The target was a lysozyme inhibitor LprI-like N-terminal domain-containing protein from Hydrogenophaga, possibly one domain of the full protein. Its site spanned several helical stretches and a loop, mixing charged, polar and hydrophobic side chains. The binder was a 69-residue minibinder.

Target sequence: MKPIRIALLALSLGAASCATTASETPEAPPPLGLLESKTYLDCMKKANGRVEQAPCIQKELAWQKDQLNQLYEALARQLNESQRAELTKSQNAWKTFIEQEGTLAQSVYDPQGLDMGVDENEIRWTAQRRQQLQRHLTITRLGK

Starting design: MSPKILKLKRRLFMSTDDRDDLAAIRRTHRRADAEGIDDAEEIISRLPEHLQPQARSLLASIEAEEALF

Modelled complex:
Amino acid sequence: MKPIRIALLALSLGAASCATTASETPEAPPPLGLLESKTYLDCMKKANGRVEQAPCIQKELAWQKDQLNQLYEALARQLNESQRAELTKSQNAWKTFIEQEGTLAQSVYDPQGLDMGVDENEIRWTAQRRQQLQRHLTITRLGK
Amino acid sequence: MSPKILKLKRRLFMSTDDRDDLAAIRRTHRRADAEGIDDAEEIISRLPEHLQPQARSLLASIEAEEALF
Repeated sequence: MKPIRIALLALSLGAASCATTASETPEAPPPLGLLESKTYLDCMKKANGRVEQAPCIQKELAWQKDQLNQLYEALARQLNESQRAELTKSQNAWKTFIEQEGTLAQSVYDPQGLDMGVDENEIRWTAQRRQQLQRHLTITRLGK
Repeated sequence: MSPKILKLKRRLFMSTDDRDDLAAIRRTHRRADAEGIDDAEEIISRLPEHLQPQARSLLASIEAEEALF
């Protein structure tokens, strides 16, 4: 089988590049701008009821937040000090919005929750935020 | 009720199917709210013992999310 870590198999052939190459995972991450991962959608499709859905949702949310953090850091590396300060403010405002929106949603609906859940909505909001930061990163790279 | 505690309640409630456990989760959080308790570890200690490991795992996940950016 040909090396799946294509161009990067630095560790097996010589000095490794810095970041550990991605594993040979069964699923590629979705294109930037897609909302939910294929792994999440497949997990939810197989799940029977909320107890089996809960780990799908929790895993996807953690993944989405990690992907957003990686984009945030990539963008921050391209910005000057003043621009980074604005990025920090923007991200804190987004974090506050998501937190307050979750509180509002739970207060409006039965506290026992929605089948879609506040957490399912946060997955979508996080994916949308990734789209926004990718747009900033793309524009910033083009202006260099 | 703080956003961290609301998340804990919601995620624990979603992960639990037993009617008596669901009632215990609701009662514990309702009492904590009435007492003004804002400490997630204290709330977990008031849950039935068999629910506490799962609740601690969920709390750790929530705190890991909060630590990002």

Every structure and effect described here was computed, and none was confirmed by experiment. Each variant was made from, and compared with, the best design up to that point, called the working design. Mutations always refer to the binder.

The first variant carried E65Q in helix 4, where Glu65 formed a salt bridge with target Lys65 but lay near the like charge of target Glu122. It was predicted to bind more tightly and became the working design. Gln65 packed against Lys65, and relief of repulsion may have outweighed the lost salt bridge in this setting.

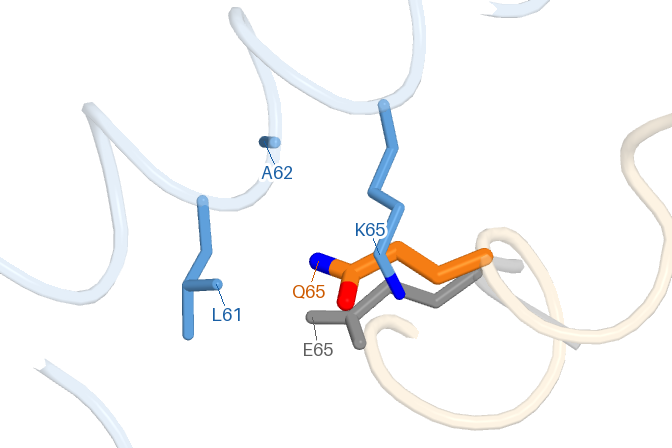
E65Q near target Leu61, Ala62 and Lys65, with the old side chain gray, the new one orange and target residues blue. Only one of the repeated predictions is pictured each time, with dashes for its possible hydrogen bonds; the description keeps to bonds found in a majority of the models.

R26H changed a helix 2 arginine that only grazed target Gln112 and Leu114. The ranking was essentially unchanged, and the mutation was not kept. His26 still brushed Gln112, suggesting a peripheral position.

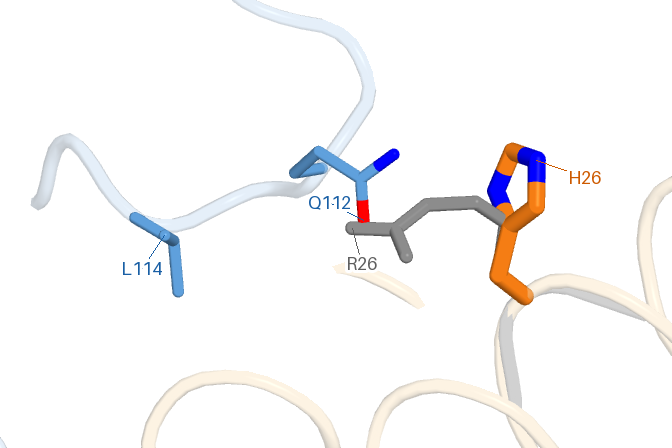
R26H beside target Gln112 and Leu114.

The next variant combined R11F, F13N and F69W. In helix 1, Arg11 formed salt bridges with target Asp119 and Glu122, and Phe13 rested on target Gln112 and Gly113. The terminal Phe69 nestled among target Lys65, Leu68, Asn69, Tyr72, Gln91, Trp94 and Lys95. The variant ranked lower. Phe11 made no salt bridges, Asn13 hydrogen-bonded to the Gly113 backbone, and Trp69 lost Asn69, Tyr72 and Gln91. The losses at either 11 or 69 could have been responsible.

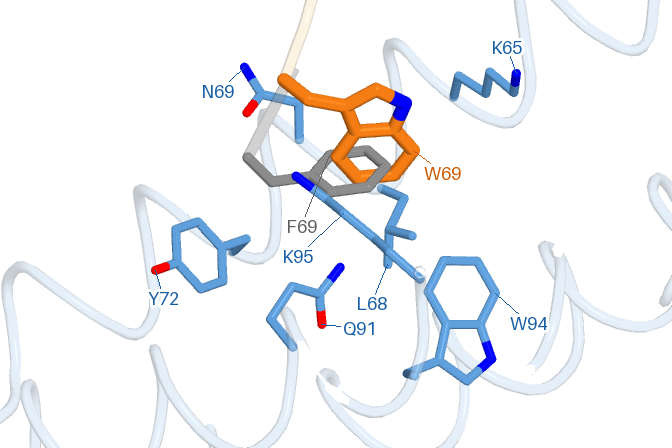
F69W among target residues including Leu68, Tyr72 and Trp94.

T16Y, E66Q and L68E came together. The backbone of loop residue Thr16 hydrogen-bonded to target Arg50, Glu66 lay near target Glu99, and binder Leu68 leaned on target Lys65 and Asn69. The set was computed to be unfavorable. Tyr16 kept its bond, but positions 66 and 68 lost their backbone bonds to target Lys95, and binder Phe69 lost target Lys65 and Trp94. A loosened tail was a plausible cause.

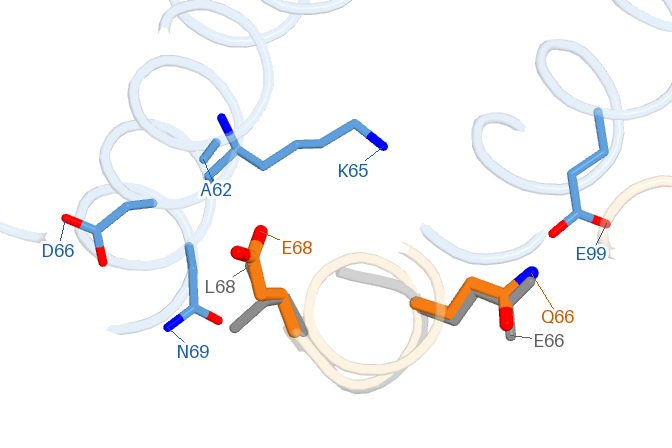
L68E and E66Q near target Lys65, Asp66, Asn69 and Glu99.

T16W, Q65Y and F69W placed large aromatics where Thr16 bonded to target Arg50, Gln65 touched target Lys65, and Phe69 filled the pocket around target Trp94. This variant was predicted to bind more weakly. Trp16 and Tyr65 preserved the earlier contacts, whereas Trp69 hydrogen-bonded to target Asn69 but lost Lys65, Trp94 and Lys95. The larger ring probably fitted the pocket less well, though it was not tested alone.

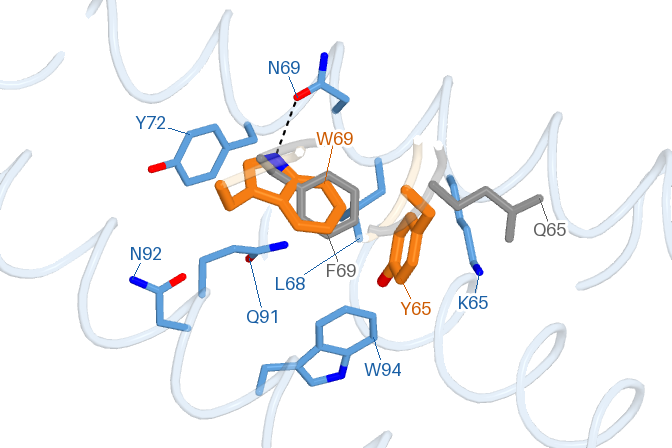
F69W and Q65Y with target Lys65, Asn69, Tyr72 and Trp94.

R11K altered the arginine that lay against target Gln58 and paired with Asp119 and Glu122. It was predicted to diminish binding sharply. The binder could no longer be placed reliably, so no new contacts could be assigned. Positive charge alone was apparently insufficient, perhaps because lysine lacks arginine's reach and broad, flat hydrogen-bonding end.

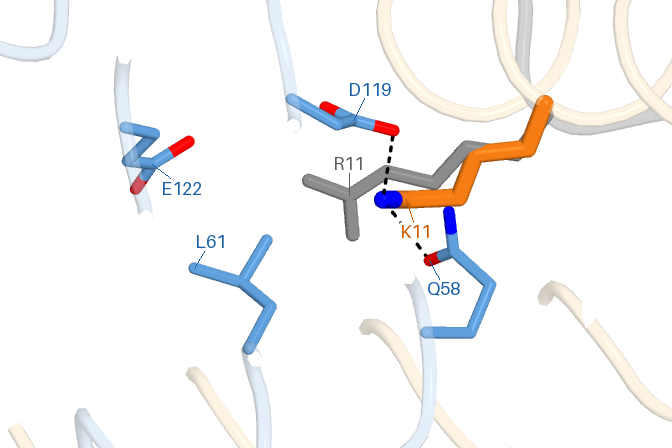
R11K near target Gln58, Asp119 and Glu122.

L6K replaced a helix 1 leucine resting on target Thr103. Predicted binding hardly moved, and the working design stayed. Lys6 only skimmed target Thr103 and Gln106, so close packing here seemed dispensable.

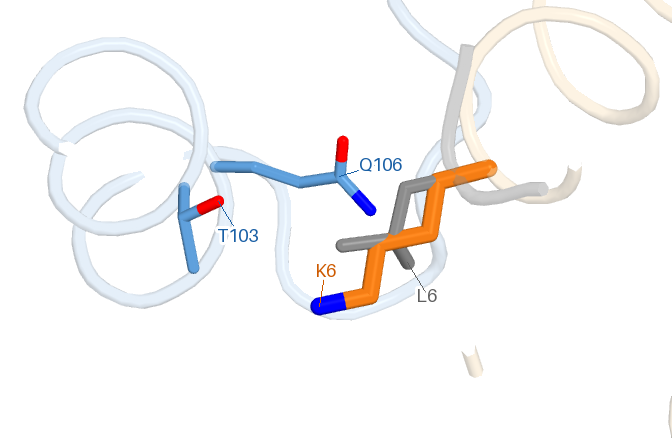
L6K beside target Thr103 and Gln106.

F13Q removed the ring that lay on the target loop at Gln112 and Gly113. The variant ranked far higher and became the working design. Gln13 itself merely brushed target Asp110, but binder Lys9 gained a salt bridge to that residue, and binder Leu6 and Arg10 gained contacts with target Gln106. Binder Met14 lost its loop contacts. A flexible polar side chain may have let helix 1 settle differently.

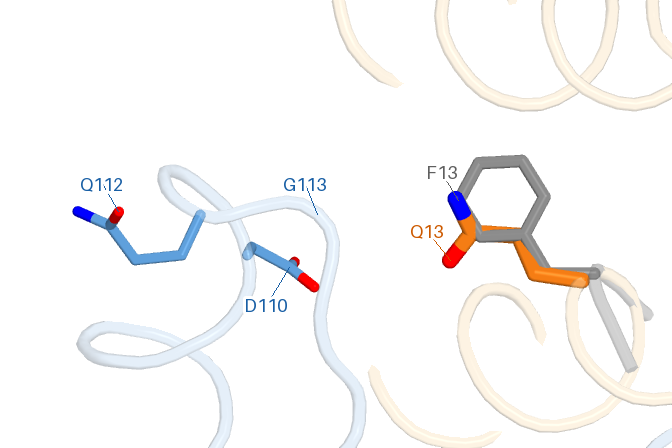
F13Q near target Asp110, Gln112 and Gly113.

R11Y put a phenol in place of the arginine, which still bridged target Asp119 and Glu122. Binding was predicted to be much weaker, and no dependable arrangement of the complex emerged. Tyrosine presumably gave up the salt bridges without supplying enough in return.

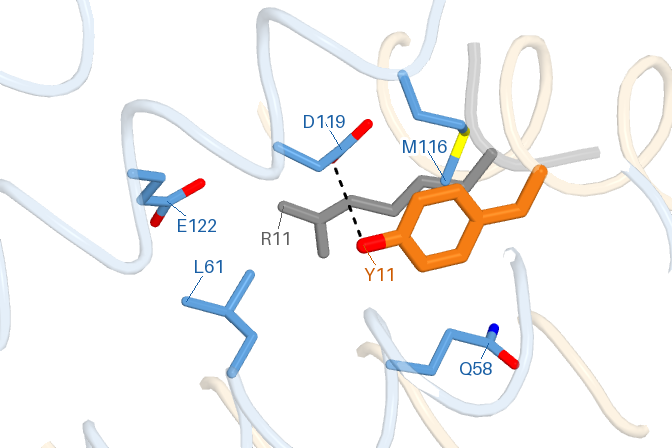
R11Y with target Gln58, Met116, Asp119 and Glu122.

Another variant joined M14Q, A60R and L68R. Met14 in helix 1 touched target Arg50, Ala54, Ile57 and Asp119, Ala60 in helix 4 had no lasting contact, and binder Leu68 lay on target Lys65 and Asn69. The combination was computed to be strongly unfavorable. Gln14 traded its packing for a hydrogen bond to target Asp115, Arg60 found no partner, and Arg68 made only a backbone bond to Asn69. Binder Arg11 also lost its bridge to target Glu122. Removing two hydrophobic side chains likely contributed, in unknown shares.

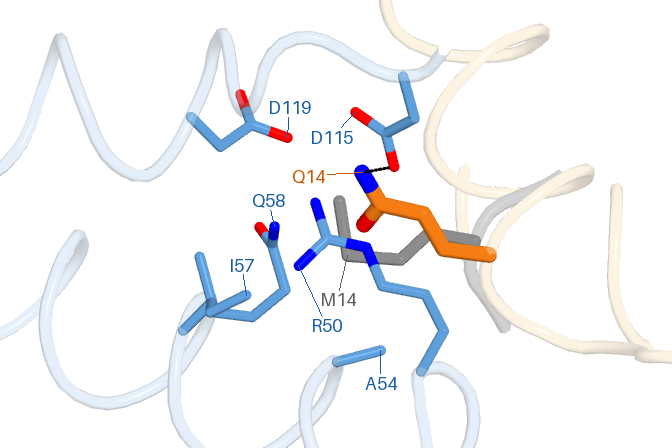
M14Q near target Arg50, Ala54, Ile57 and Asp115.

P3F, R11W and R19P followed. Pro3 in helix 1 touched target Glu99, Arg11 paired with target Asp119 and Glu122, and Arg19 in helix 2 had no stable partner on the target. Together they were predicted to boost binding, and all three entered the working design. Phe3 spread over target Glu99, Gly102 and Glu122, while Trp11 packed against target Gln58, Met116 and Asp119 and hydrogen-bonded to Asp119. Pro19 stayed clear, and binder Lys7 now paired with Glu122. Like arginine, tryptophan offers a flat surface with an NH donor, which may explain its acceptance, but the gain could not be assigned to one mutation.

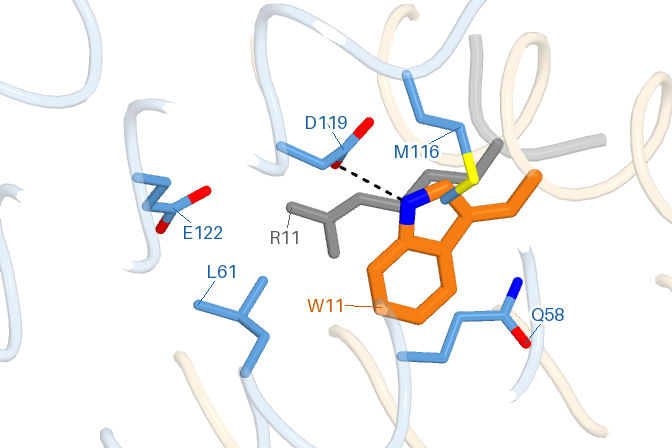
R11W among target Gln58, Met116, Asp119 and Glu122.

M14H, L22E and R26L changed the methionine lying across target Arg50, Ala54 and Leu114 to Met116, plus two helix 2 residues that grazed Arg50 and Leu114. The variant ranked lower. His14 bonded to the Leu114 backbone but lost Ala54, neither helix 2 replacement held a contact, and binder Gln13 lost hydrogen bonds it had acquired to the target loop. Methionine's pliable, nonpolar chain may have suited this spot better.

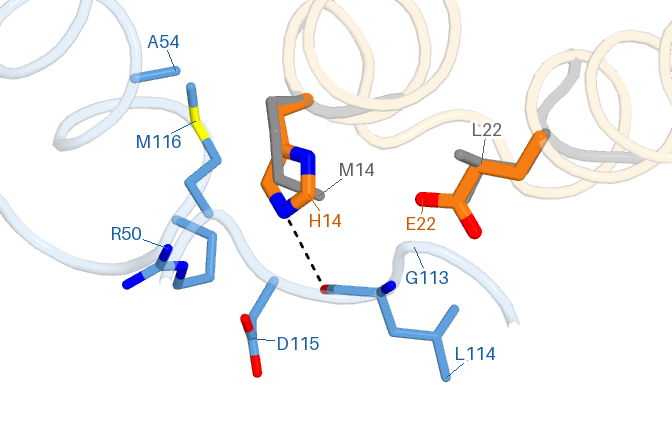
M14H and L22E near target Arg50, Ala54 and Leu114.

K9D reversed the charge of a helix 1 lysine that by now only brushed target Pro111 and Gln112. The effect was computed to be neutral, and Lys9 stayed. Asp9 made glancing contact with Gln112, consistent with a position at the rim.

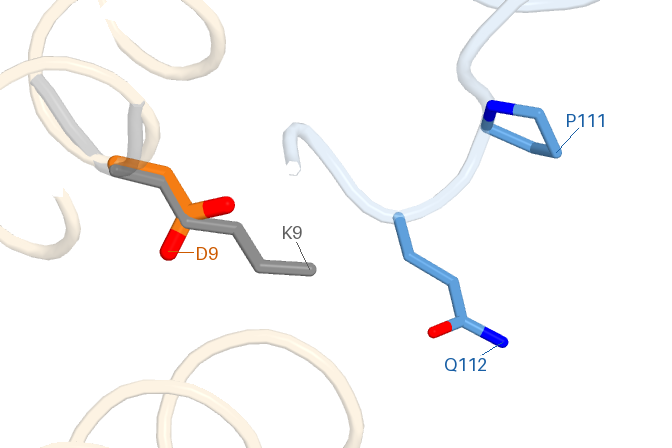
K9D beside target Pro111 and Gln112.

R10I, L22D and F69D were tried together. Arg10 in helix 1 hydrogen-bonded to target Gln106, packed against Gly113 and Val118, and paired with Asp119. Leu22 grazed target Arg50, and Phe69 occupied its pocket. The variant was predicted to bind far more weakly and had no trustworthy bound position. Losing two well-connected side chains probably mattered most, although their effects were not separated.

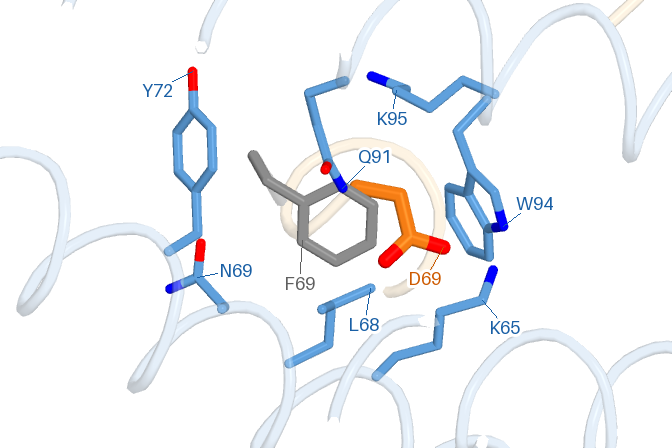
F69D, with the variant overlaid on the earlier design's pose, near target Leu68, Tyr72 and Trp94.

T16I, E66Q and F69E altered the threonine bonded to target Arg50, a glutamate skimming target Lys95, and the ring in the pocket. They were predicted to diminish binding. Ile16 lost the backbone bond, and Gln66 remained marginal. Glu69 formed salt bridges with target Lys65 and Lys95, but left Leu68, Tyr72 and Trp94 and approached the target's Glu99 and Glu122. Ion pairs seemed a poor substitute for aromatic packing.

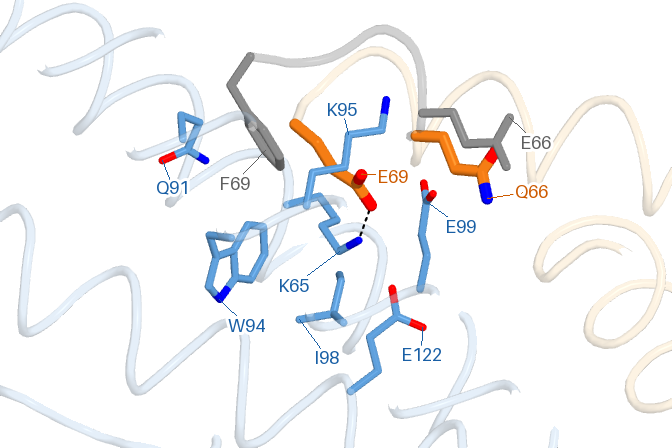
F69E and E66Q with target Lys65, Lys95, Glu99 and Glu122.

K9T shortened the side chain at the edge of target Pro111 and Gln112. It ranked level with the working design and was not adopted. Thr9 made no persistent contact, again suggesting that little depended on this position.

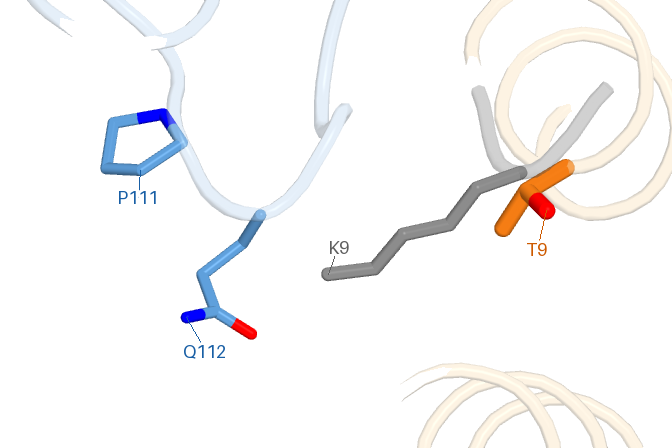
K9T near target Pro111 and Gln112.

Q65E restored the original glutamate where Gln65 lay against target Ala62 and Lys65. Predicted binding was about the same, so glutamine stayed. Glu65 touched only Ala62, with neither its earlier salt bridge nor its closeness to target Glu122. The advantage of glutamine thus appeared to depend on the surrounding design.

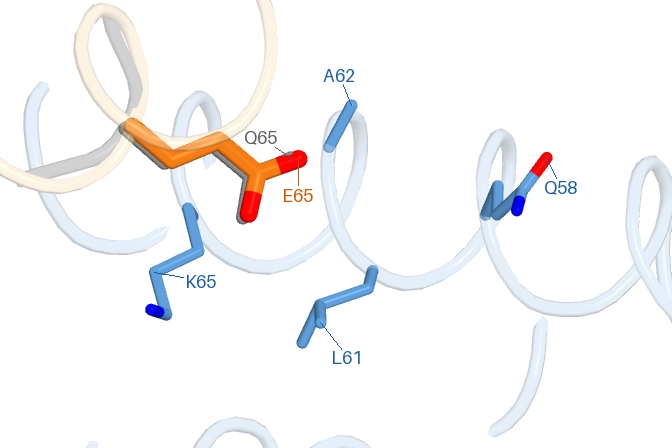
Q65E beside target Ala62 and Lys65.

L68D changed the tail leucine that packed against target Lys65 and Asn69 and bonded through its backbone to Lys95. The mutation was computed to be unfavorable. Asp68 scarcely reached Asn69, and binder Phe69 lost its contacts with target Lys65 and Trp94 and its backbone bond to Asn69. The leucine likely helped to seat its neighbor.

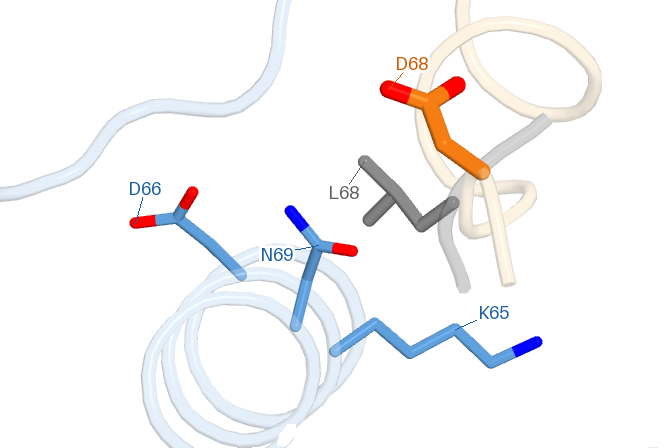
L68D near target Lys65, Asp66 and Asn69.

Q13L replaced the glutamine that hydrogen-bonded to the backbone of target Gln112 and Gly113. The variant ranked lower. Leu13 touched Gly113 without those bonds, and binder Arg10 and Trp11 each lost some packing. As with phenylalanine, a nonpolar side chain seemed less suited to the loop's exposed backbone.

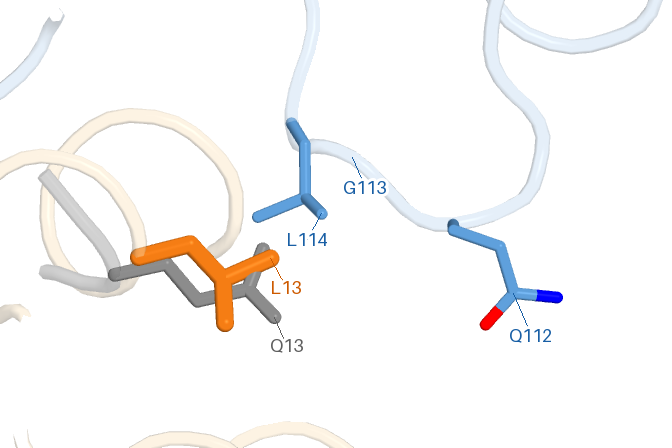
Q13L beside target Gln112, Gly113 and Leu114.

The best design overall carried P3F, R11W, F13Q, R19P and E65Q. It ranked far higher than the start, and its interface was predicted with confidence.

Final design: MSFKILKLKRWLQMSTDDPDDLAAIRRTHRRADAEGIDDAEEIISRLPEHLQPQARSLLASIEAQEALF

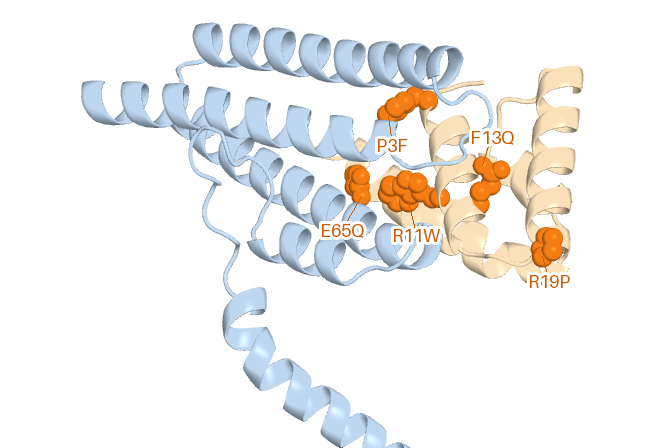
The final complex, with the target pale blue, the binder pale orange and side chains that differ from the start as orange spheres.

The predictions favored a binder that held this target through helix 1 and the C-terminal tail. On helix 1, they favored Arg10 and a broad hydrogen-bond donor at 11 facing target Asp119, either arginine or, alongside Phe3 and Pro19, tryptophan. Glutamine at 13 beside the target loop gave the clearest single gain, and flexible, hydrophobic methionine seemed preferable at 14. In the tail, the favored pair was leucine at 68 and phenylalanine at 69, with the ring against target Leu68, Tyr72 and Trp94. Binder positions 6, 9 and 26 tolerated the single changes tried, and 65 eventually accepted glutamine or glutamate.

The predictions disfavored lysine or tyrosine at 11, phenylalanine or leucine at 13, and aspartate at 68. On the less direct evidence of combined mutations, they also argued against removing Arg10, placing polar residues at 14, or putting tryptophan or an acid at 69.